# Nanobody mutants against a PRC-barrel domain-containing protein

The target is a PRC-barrel domain-containing protein from Bacillaceae.

Target sequence: MRTVQALIGLPVISNTTGHEHGRVVDALFDGKEVVGLTVKRTHLFAQHAFLPISEIAHAGQEAVMIAGEQALKPFNREQKMLHPIHTGRRRFKGKPLLSEEGETLGLVEDVYFNVELGTIIGYEVTDGWLSDIKEGRKVVKGQHLVISKERAILSL

Starting nanobody, numbered sequentially rather than by an antibody scheme: QVQLQESGGGLVQAGGSLRLSCAASERISDFLVVGWFRQGPGKEREFAAAILIAAGRTHYADSVKGRFTISRDNDKNTVYLQMNSLKPDDTAVYYCAAQYFGEVVYIGRESSYAYWGQGTQVTVSS

Here is the predicted structure of the unmutated complex.
């Protein structure tokens, strides 16, 4: 089990050559599961690559391991339909998360997931940002989401 | 069954430091969160600090922020509470608690934690 924030900035390293091919800058999900990572490639002026979950050999504490550079795919139109979690204007981090009944659970801080399968285990949310952060911080068990620009809603 | 064992409590003068340890019988990497709660004489048990194990993210009660540091060592299966600049008001029994993922887990609420240690006494003399 890992979190999206814990993966940000980790080097992406080939387990066959030992070469660093890029660094993790984001994760992408479809409201059900994490589909892959966004990787900033080491090669200067290269566009970001998409690393599918299935191409991750091992997600260590200090590195994301891949079998080779072929694991890094073009960041294409298909990935534009996915929700970025950590970076950008449309990022999931910072969105209000609502219960099925319409109660605001908090603002999204992080996503907990199984790196081997992409299965979302939980959403970390902040309850408020003023004075009582200690009791406002909570983790909600993973469920499918309906996601818009303004908010995300637990769906089951 | 999950078992938690606190250690490192004792008597210390005001301004001193102590480090509490919480050893788990299960891998701490399997928990969502490990926290420290404390109960002073004649008081209700209150939240002190917590660490979200996978994230490494820490949370503190306002009364201890800047003086206490919670940390983890996954290899030793242990969570620590470093307590600096101790005050007489920090005198309490300190409890380690842990929780797995559940429907909703509130990091600062004792009712969210299913697994508890026996507690260790910390006494801060003036």
């Amino acid at each position: 089990m890992r979190t999206v924030q814990a993966l940000i900035g980790l080097p992406v390293i080939s387990n066959t050559t030992g070469h660093e091919h890029g660094r993790v800058v984001d994760a992408l999900f479809d409201g059900k599961e994490v589909v892959g990572l966004t990787v900033k490639r080491t090669h200067l002026f290269a566009q970001h690559a998409f690393l599918p979950i299935s191409e991750i050999a091992h997600a260590g504490q200090e590195a994301v391991m891949i079998a080779g550079e072929q694991a890094l795919k073009p960041f294409n139109r298909e990935q534009k339909m996915l929700h970025p979690i950590h970076t950008g204007r449309r990022r999931f981090k910072g969105k209000p998360l609502l219960s099925e009944e319409g109660e605001t659970l908090g603002l999204v801080e992080d996503v907990y997931f199984n790196v081997e399968l992409g299965t979302i285990i939980g959403y970390e949310v902040t309850d408020g940002w003023l004075s009582d952060i200690k009791e406002g911080r909570k983790v909600v068990k993973g469920q499918h989401l309906v996601i818009s620009k303004e908010r995300a809603i637990l769906s089951l | 069954q999950v078992q938690l064992q606190e250690s490192g409590g004792g008597l210390v003068q005001a301004g001193g430091s102590l480090r509490l340890s919480c050893a788990a019988s299960e891998r701490i990497s399997d928990f969502l969160v490990v926290g420290w709660f404390r109960q002073g004489p004649g008081k209700e048990r209150e939240f002190a600090a917590a660490i979200l194990i996978a994230a490494g993210r820490t949370h503190y009660a306002d009364s201890v922020k800047g003086r206490f540091t919670i940390s983890r060592d996954n290899d030793k299966n242990t969570v620590y509470l470093q307590m600096n600049s101790l005050k007489p008001d920090d005198t309490a029994v300190y409890y380690c608690a842990a929780q797995y993922f559940g429907e909703v887990v509130y990091i600062g609420r004792e009712s969210s934690y299913a697994y508890w240690g026996q507690g260790t006494q910390v006494t801060v003399s003036s």

All structures and binding outcomes here are computed, and none has been tested experimentally.

## F101I/G102K

With F101I/G102K, the binder is predicted to outbind the starting design. In CDR3, Phe101 lies against target Met1, Tyr112, Ile121, Gly122 and Val139. The smaller Ile101 keeps Ile121 and Val139 and adds Lys141, while binder Ala54 picks up Met1. Lys102, like the glycine before it, only grazes the target. A branched aliphatic side chain may fit this hydrophobic patch better than a ring, although this mutant cannot separate the changes. It becomes the running best.

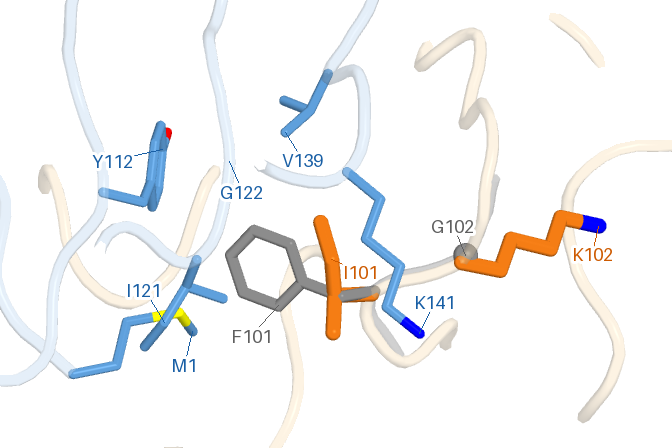
F101I/G102K near target Tyr112, Ile121, Val139 and Lys141, with old side chains gray, new ones orange and target residues blue. The close-ups each come from a single predicted structure, whose polar contacts are dashed; the text goes by what most predictions agree on, which may be fewer bonds.

## H59D

H59D is classed as affinity-enhancing in the prediction. In CDR2, His59 rests against target Arg137, whereas Asp59 makes only marginal contact. A negative charge near the arginine may help, though no steady salt bridge appears in this model. H59D is carried forward.

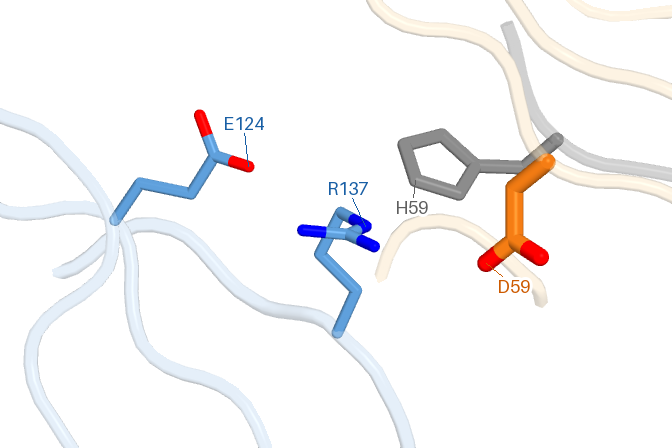
H59D with target Glu124 and Arg137.

## K102G

The computed verdict on K102G is essentially unchanged binding. Both residues merely brush target Val139 and Lys141, with glycine also skimming Val140, and binder Ile101 loses its Val139 contact. The lysine appears dispensable, suggesting that F101I supplied the earlier gain. The running best keeps Lys102.

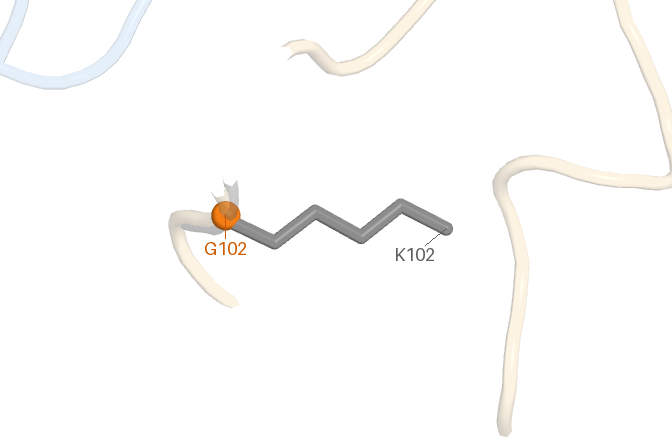
K102G, with no target residue close enough to be drawn.

## L52V/Y106D

L52V/Y106D is expected to fall far below the running best. CDR2 position 52 trades contact with target Glu124 for Tyr112. In CDR3, Tyr106 lies against target Glu135 and Lys138; Asp106 keeps the lysine but brings a negative charge near the glutamate, a plausible penalty. Binder Arg57 also loses its hydrogen bond to target Gln5, and a new salt bridge from binder Asp59 to Arg137 does not compensate. Neither change is kept.

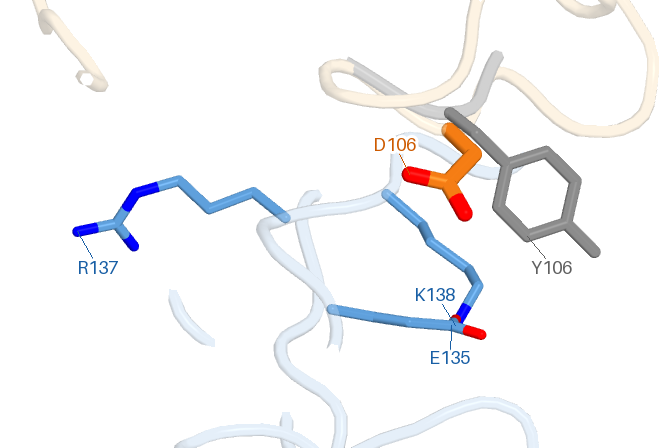
Y106D with target Glu135, Arg137 and Lys138.

## I101A

I101A is predicted to be strongly affinity-lowering. Ile101 contacts target Ile121, Val139 and Lys141, while alanine scarcely reaches Ile121. A methyl group is probably too small to cover this patch, and Ile101 stays.

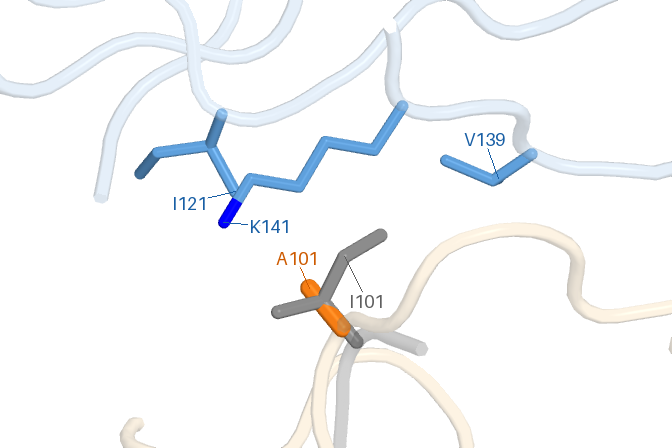
I101A with target Ile121, Val139 and Lys141.

## I53L/A55S

For I53L/A55S, the prediction is about the same binding. Neither residue at CDR2 position 53 contacts the target steadily. Ala55 skims target Thr3, Ala6, Asp110 and Tyr112, whereas Ser55 settles against Thr3. Binder Asp59 gains a salt bridge to target Arg137, and binder Ile101 loses Val139. These peripheral positions seem to tolerate conservative changes, and the running best stands.

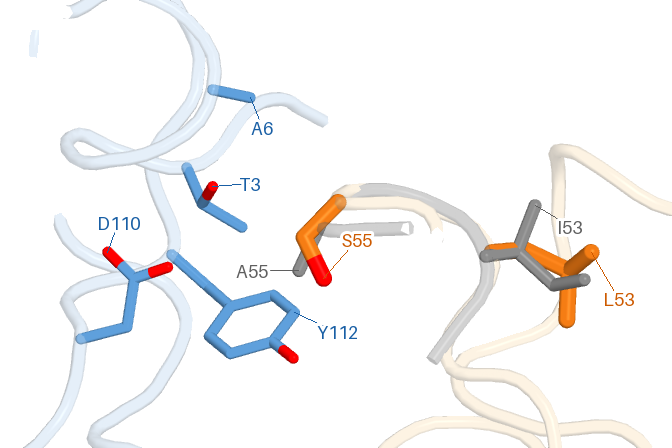
I53L/A55S with target Thr3, Ala6, Asp110 and Tyr112.

## A54P/V105M

A binder carrying A54P/V105M is modelled to underperform the running best by a wide margin. In CDR2, Pro54 retains target Tyr112 but loses Met1. In CDR3, Met105 preserves the backbone hydrogen bond to target Val139. Binder Leu52 gains contact with target Arg137, and binder Arg109 forms a salt bridge with Glu135. The contacts do little to explain the loss; proline may strain its loop, or methionine may support the extended backbone less well than valine. Both are dropped.

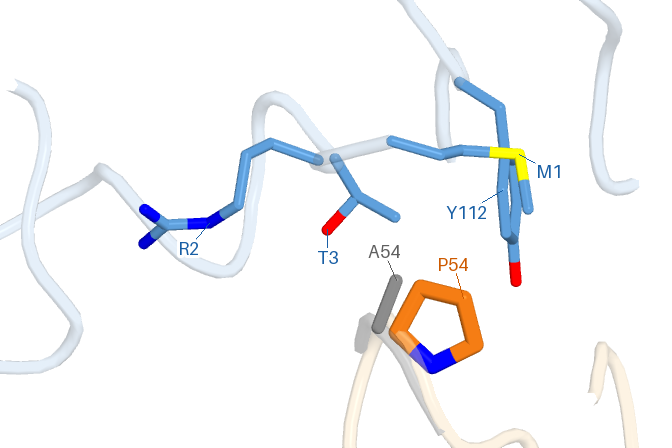
A54P with target Met1, Arg2, Thr3 and Tyr112.

## I101K/Y106D

I101K/Y106D ranks as strongly affinity-lowering in the model. The binder adopts a different pose: Lys101 forms a salt bridge with target Glu100 and contacts His144, while Asp106 hydrogen-bonds to target His83. Replacing two largely nonpolar contact residues with charges probably undermines the original site. Neither is retained.

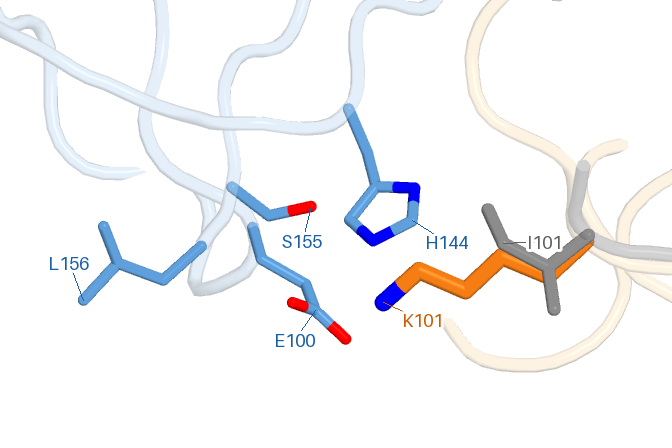
I101K with target Glu100, His144, Ser155 and Leu156, the old binder laid onto the new pose.

## A55S/D59Y

The computed verdict on A55S/D59Y is greatly reduced binding. Ser55 again meets target Thr3. Tyr59 reaches further than aspartate, hydrogen-bonding to target Glu124 and lying against Ile133 and Arg137. Binder Phe47, Gly108 and Arg109 also gain contacts around target Ile133 and Lys134. The added contacts do not explain the decline, but because A55S was tolerated alongside I53L, tyrosine is the likelier cause. The running best is unchanged.

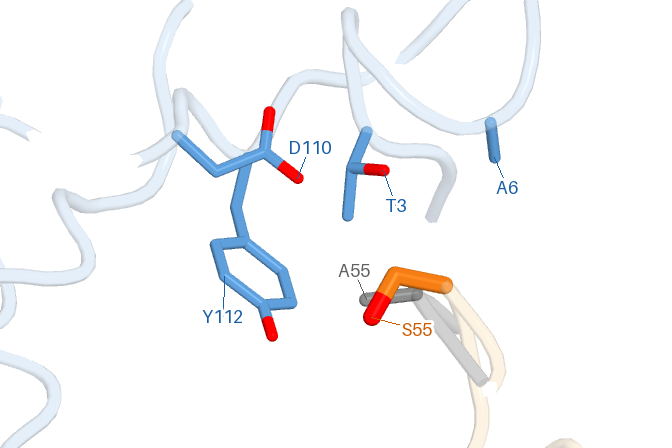
A55S with target Thr3, Ala6, Asp110 and Tyr112.

## E103L/I107D

With E103L/I107D, the binder is expected to fare far worse than the running best. No reliable complex emerges, so the new contacts are unknown. In the running best, CDR3 residues Glu103 and Ile107 form backbone hydrogen bonds with target Lys141 and Arg137, respectively, and Ile107 also leans on the arginine. Altering both ends of this strand-like pairing may destabilize it. Both changes are discarded.

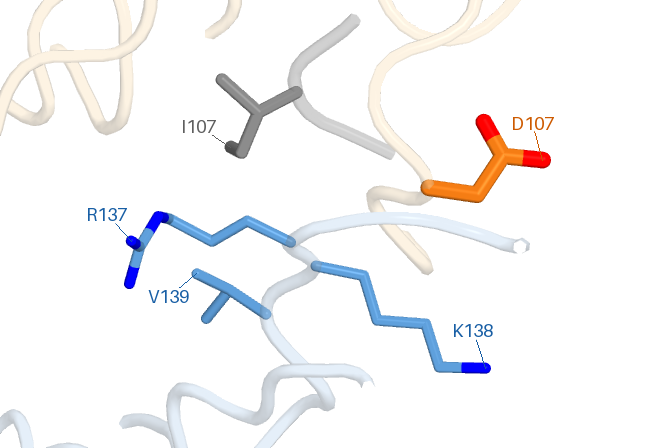
I107D with target Arg137, Lys138 and Val139, the mutant laid onto the earlier design's pose.

## L52N/I107E

L52N/I107E is predicted to lower affinity sharply. Asn52 gives up target Glu124 for a hydrogen bond to Tyr112. Glu107 keeps the backbone bond to target Arg137 and adds one to Glu135, but loses the side-chain contact with Arg137 and sits near the like-charged Glu124. Binder Arg57 loses its interactions with target Gln5 and Asp110 and its close fit against Glu124. Repulsion and this disrupted network probably outweigh new contacts with target Arg2 and Glu135. Neither change is adopted.

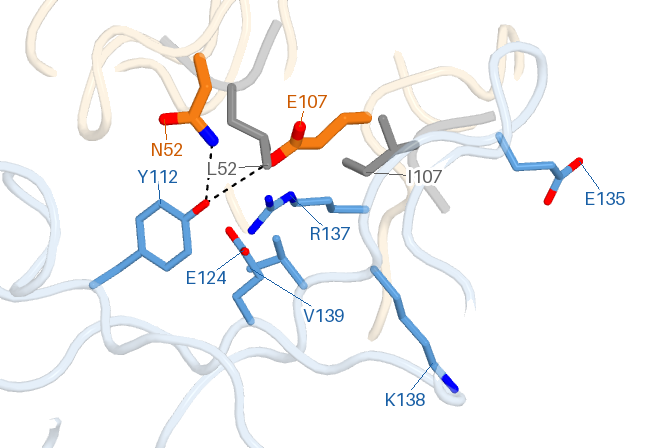
L52N/I107E with target Tyr112, Glu124, Glu135 and Arg137.

## E103L

The modelled result for E103L is much weaker binding. The backbone hydrogen bond to target Lys141 survives, so the contacts do not account for the loss. Glutamate may offer longer-range attraction to the lysine or suit an exposed position better. Glu103 stays.

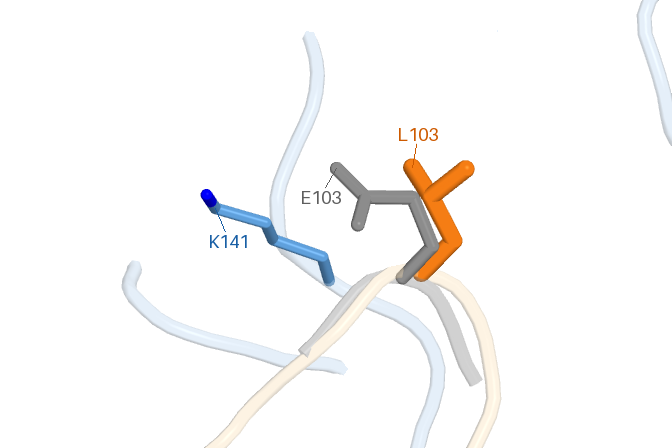
E103L with target Lys141.

## D59Y/K102G

D59Y/K102G is expected to trail the running best substantially. Tyr59 hydrogen-bonds to target Glu124 and Arg137, while Gly102 remains marginal. Binder Arg57 shifts its close contact from target Glu124 to Asp110, and binder Arg109 gains a salt bridge to Glu135. Since K102G alone is neutral, D59Y is the probable cause, perhaps through added bulk or lost charge. The mutant is set aside.

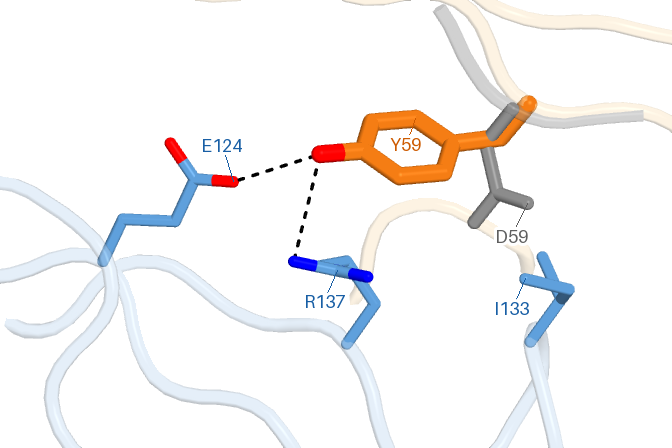
D59Y with target Glu124, Ile133 and Arg137.

## I101Y/E103Y

I101Y/E103Y is computed to be strongly affinity-lowering. The model cannot place this binder with confidence. Tyr101 would put a polar-tipped ring against target Ile121 and Val139, and Tyr103 removes the charge near target Lys141. Either could contribute, and neither is kept.

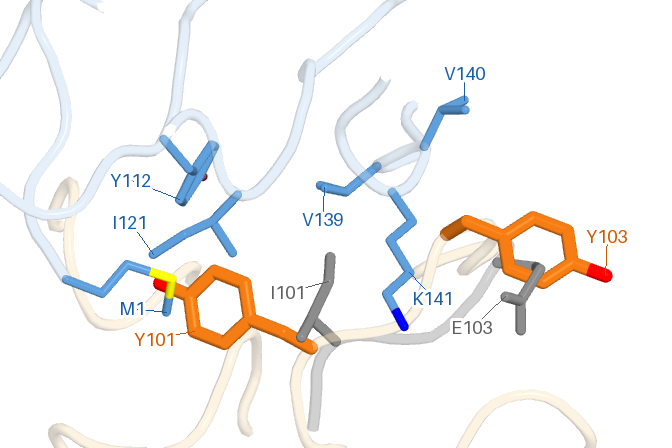
I101Y/E103Y with target Tyr112, Ile121, Val139 and Lys141, the mutant laid onto the earlier design's pose.

## L52N/D59L

The predicted verdict on L52N/D59L is a large loss of binding. Asn52 again hydrogen-bonds to target Tyr112, and Leu59 contacts target Glu135 instead of Arg137. New contacts form with target Met1, Arg2 and Gln61, but binder Arg57 loses the same interactions as in L52N/I107E. This repetition suggests that Leu52 helps position Arg57, although L52N is never tested alone. Both changes are rejected.

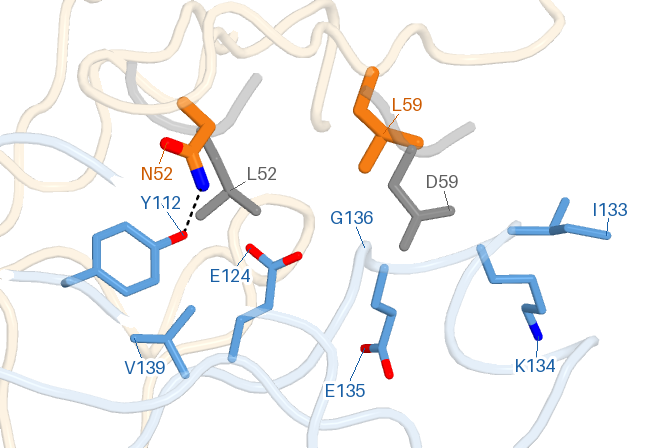
L52N/D59L with target Tyr112, Glu124, Ile133 and Glu135.

## Final design

The best design carries H59D/F101I/G102K. It has a confidently modelled interface and is predicted to bind better than the starting nanobody.

Final sequence: QVQLQESGGGLVQAGGSLRLSCAASERISDFLVVGWFRQGPGKEREFAAAILIAAGRTDYADSVKGRFTISRDNDKNTVYLQMNSLKPDDTAVYYCAAQYIKEVVYIGRESSYAYWGQGTQVTVSS

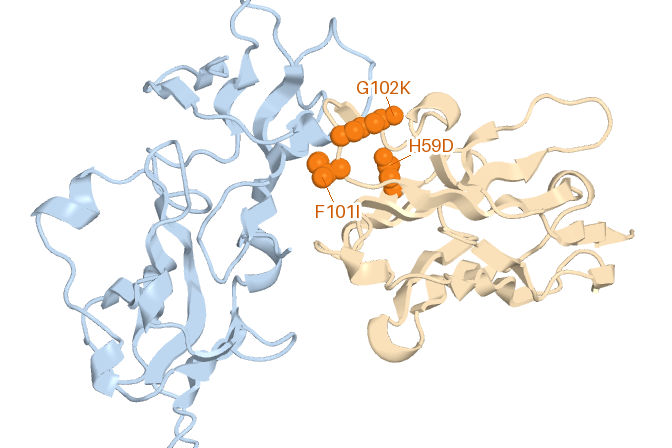
The final complex, with the target pale blue, the binder pale orange and side chains that differ from the start as orange spheres.

## What the predictions favor

The predictions favor a CDR3 that pairs with the target backbone, joining binder Glu103, Val105 and Ile107 to target Lys141, Val139 and Arg137. Binder position 101 does best with a medium-sized hydrophobic side chain against target Ile121 and Val139; alanine is strongly disfavored, and mutants containing lysine or tyrosine there also score poorly. Position 103 prefers glutamate to leucine. Tyr106 and Ile107 are best retained, since every mutant with an acid at either position fares badly near this partly acidic surface, though always alongside another change.

In CDR2, the favored arrangement keeps Leu52 against target Glu124 and lets Arg57 form salt bridges with target Glu109, Asp110 and Glu124 and a hydrogen bond with Gln5. Binder Ala54 and CDR1 Leu32 cover target Tyr112. Position 59, near target Arg137, favors a small acidic residue over histidine, and tyrosine or leucine there accompanies large predicted losses. Binder positions 53, 55 and 102 tolerate the alternatives tried. Additional polar contacts alone do not signal a better design, particularly when they come at the expense of the Arg57 network.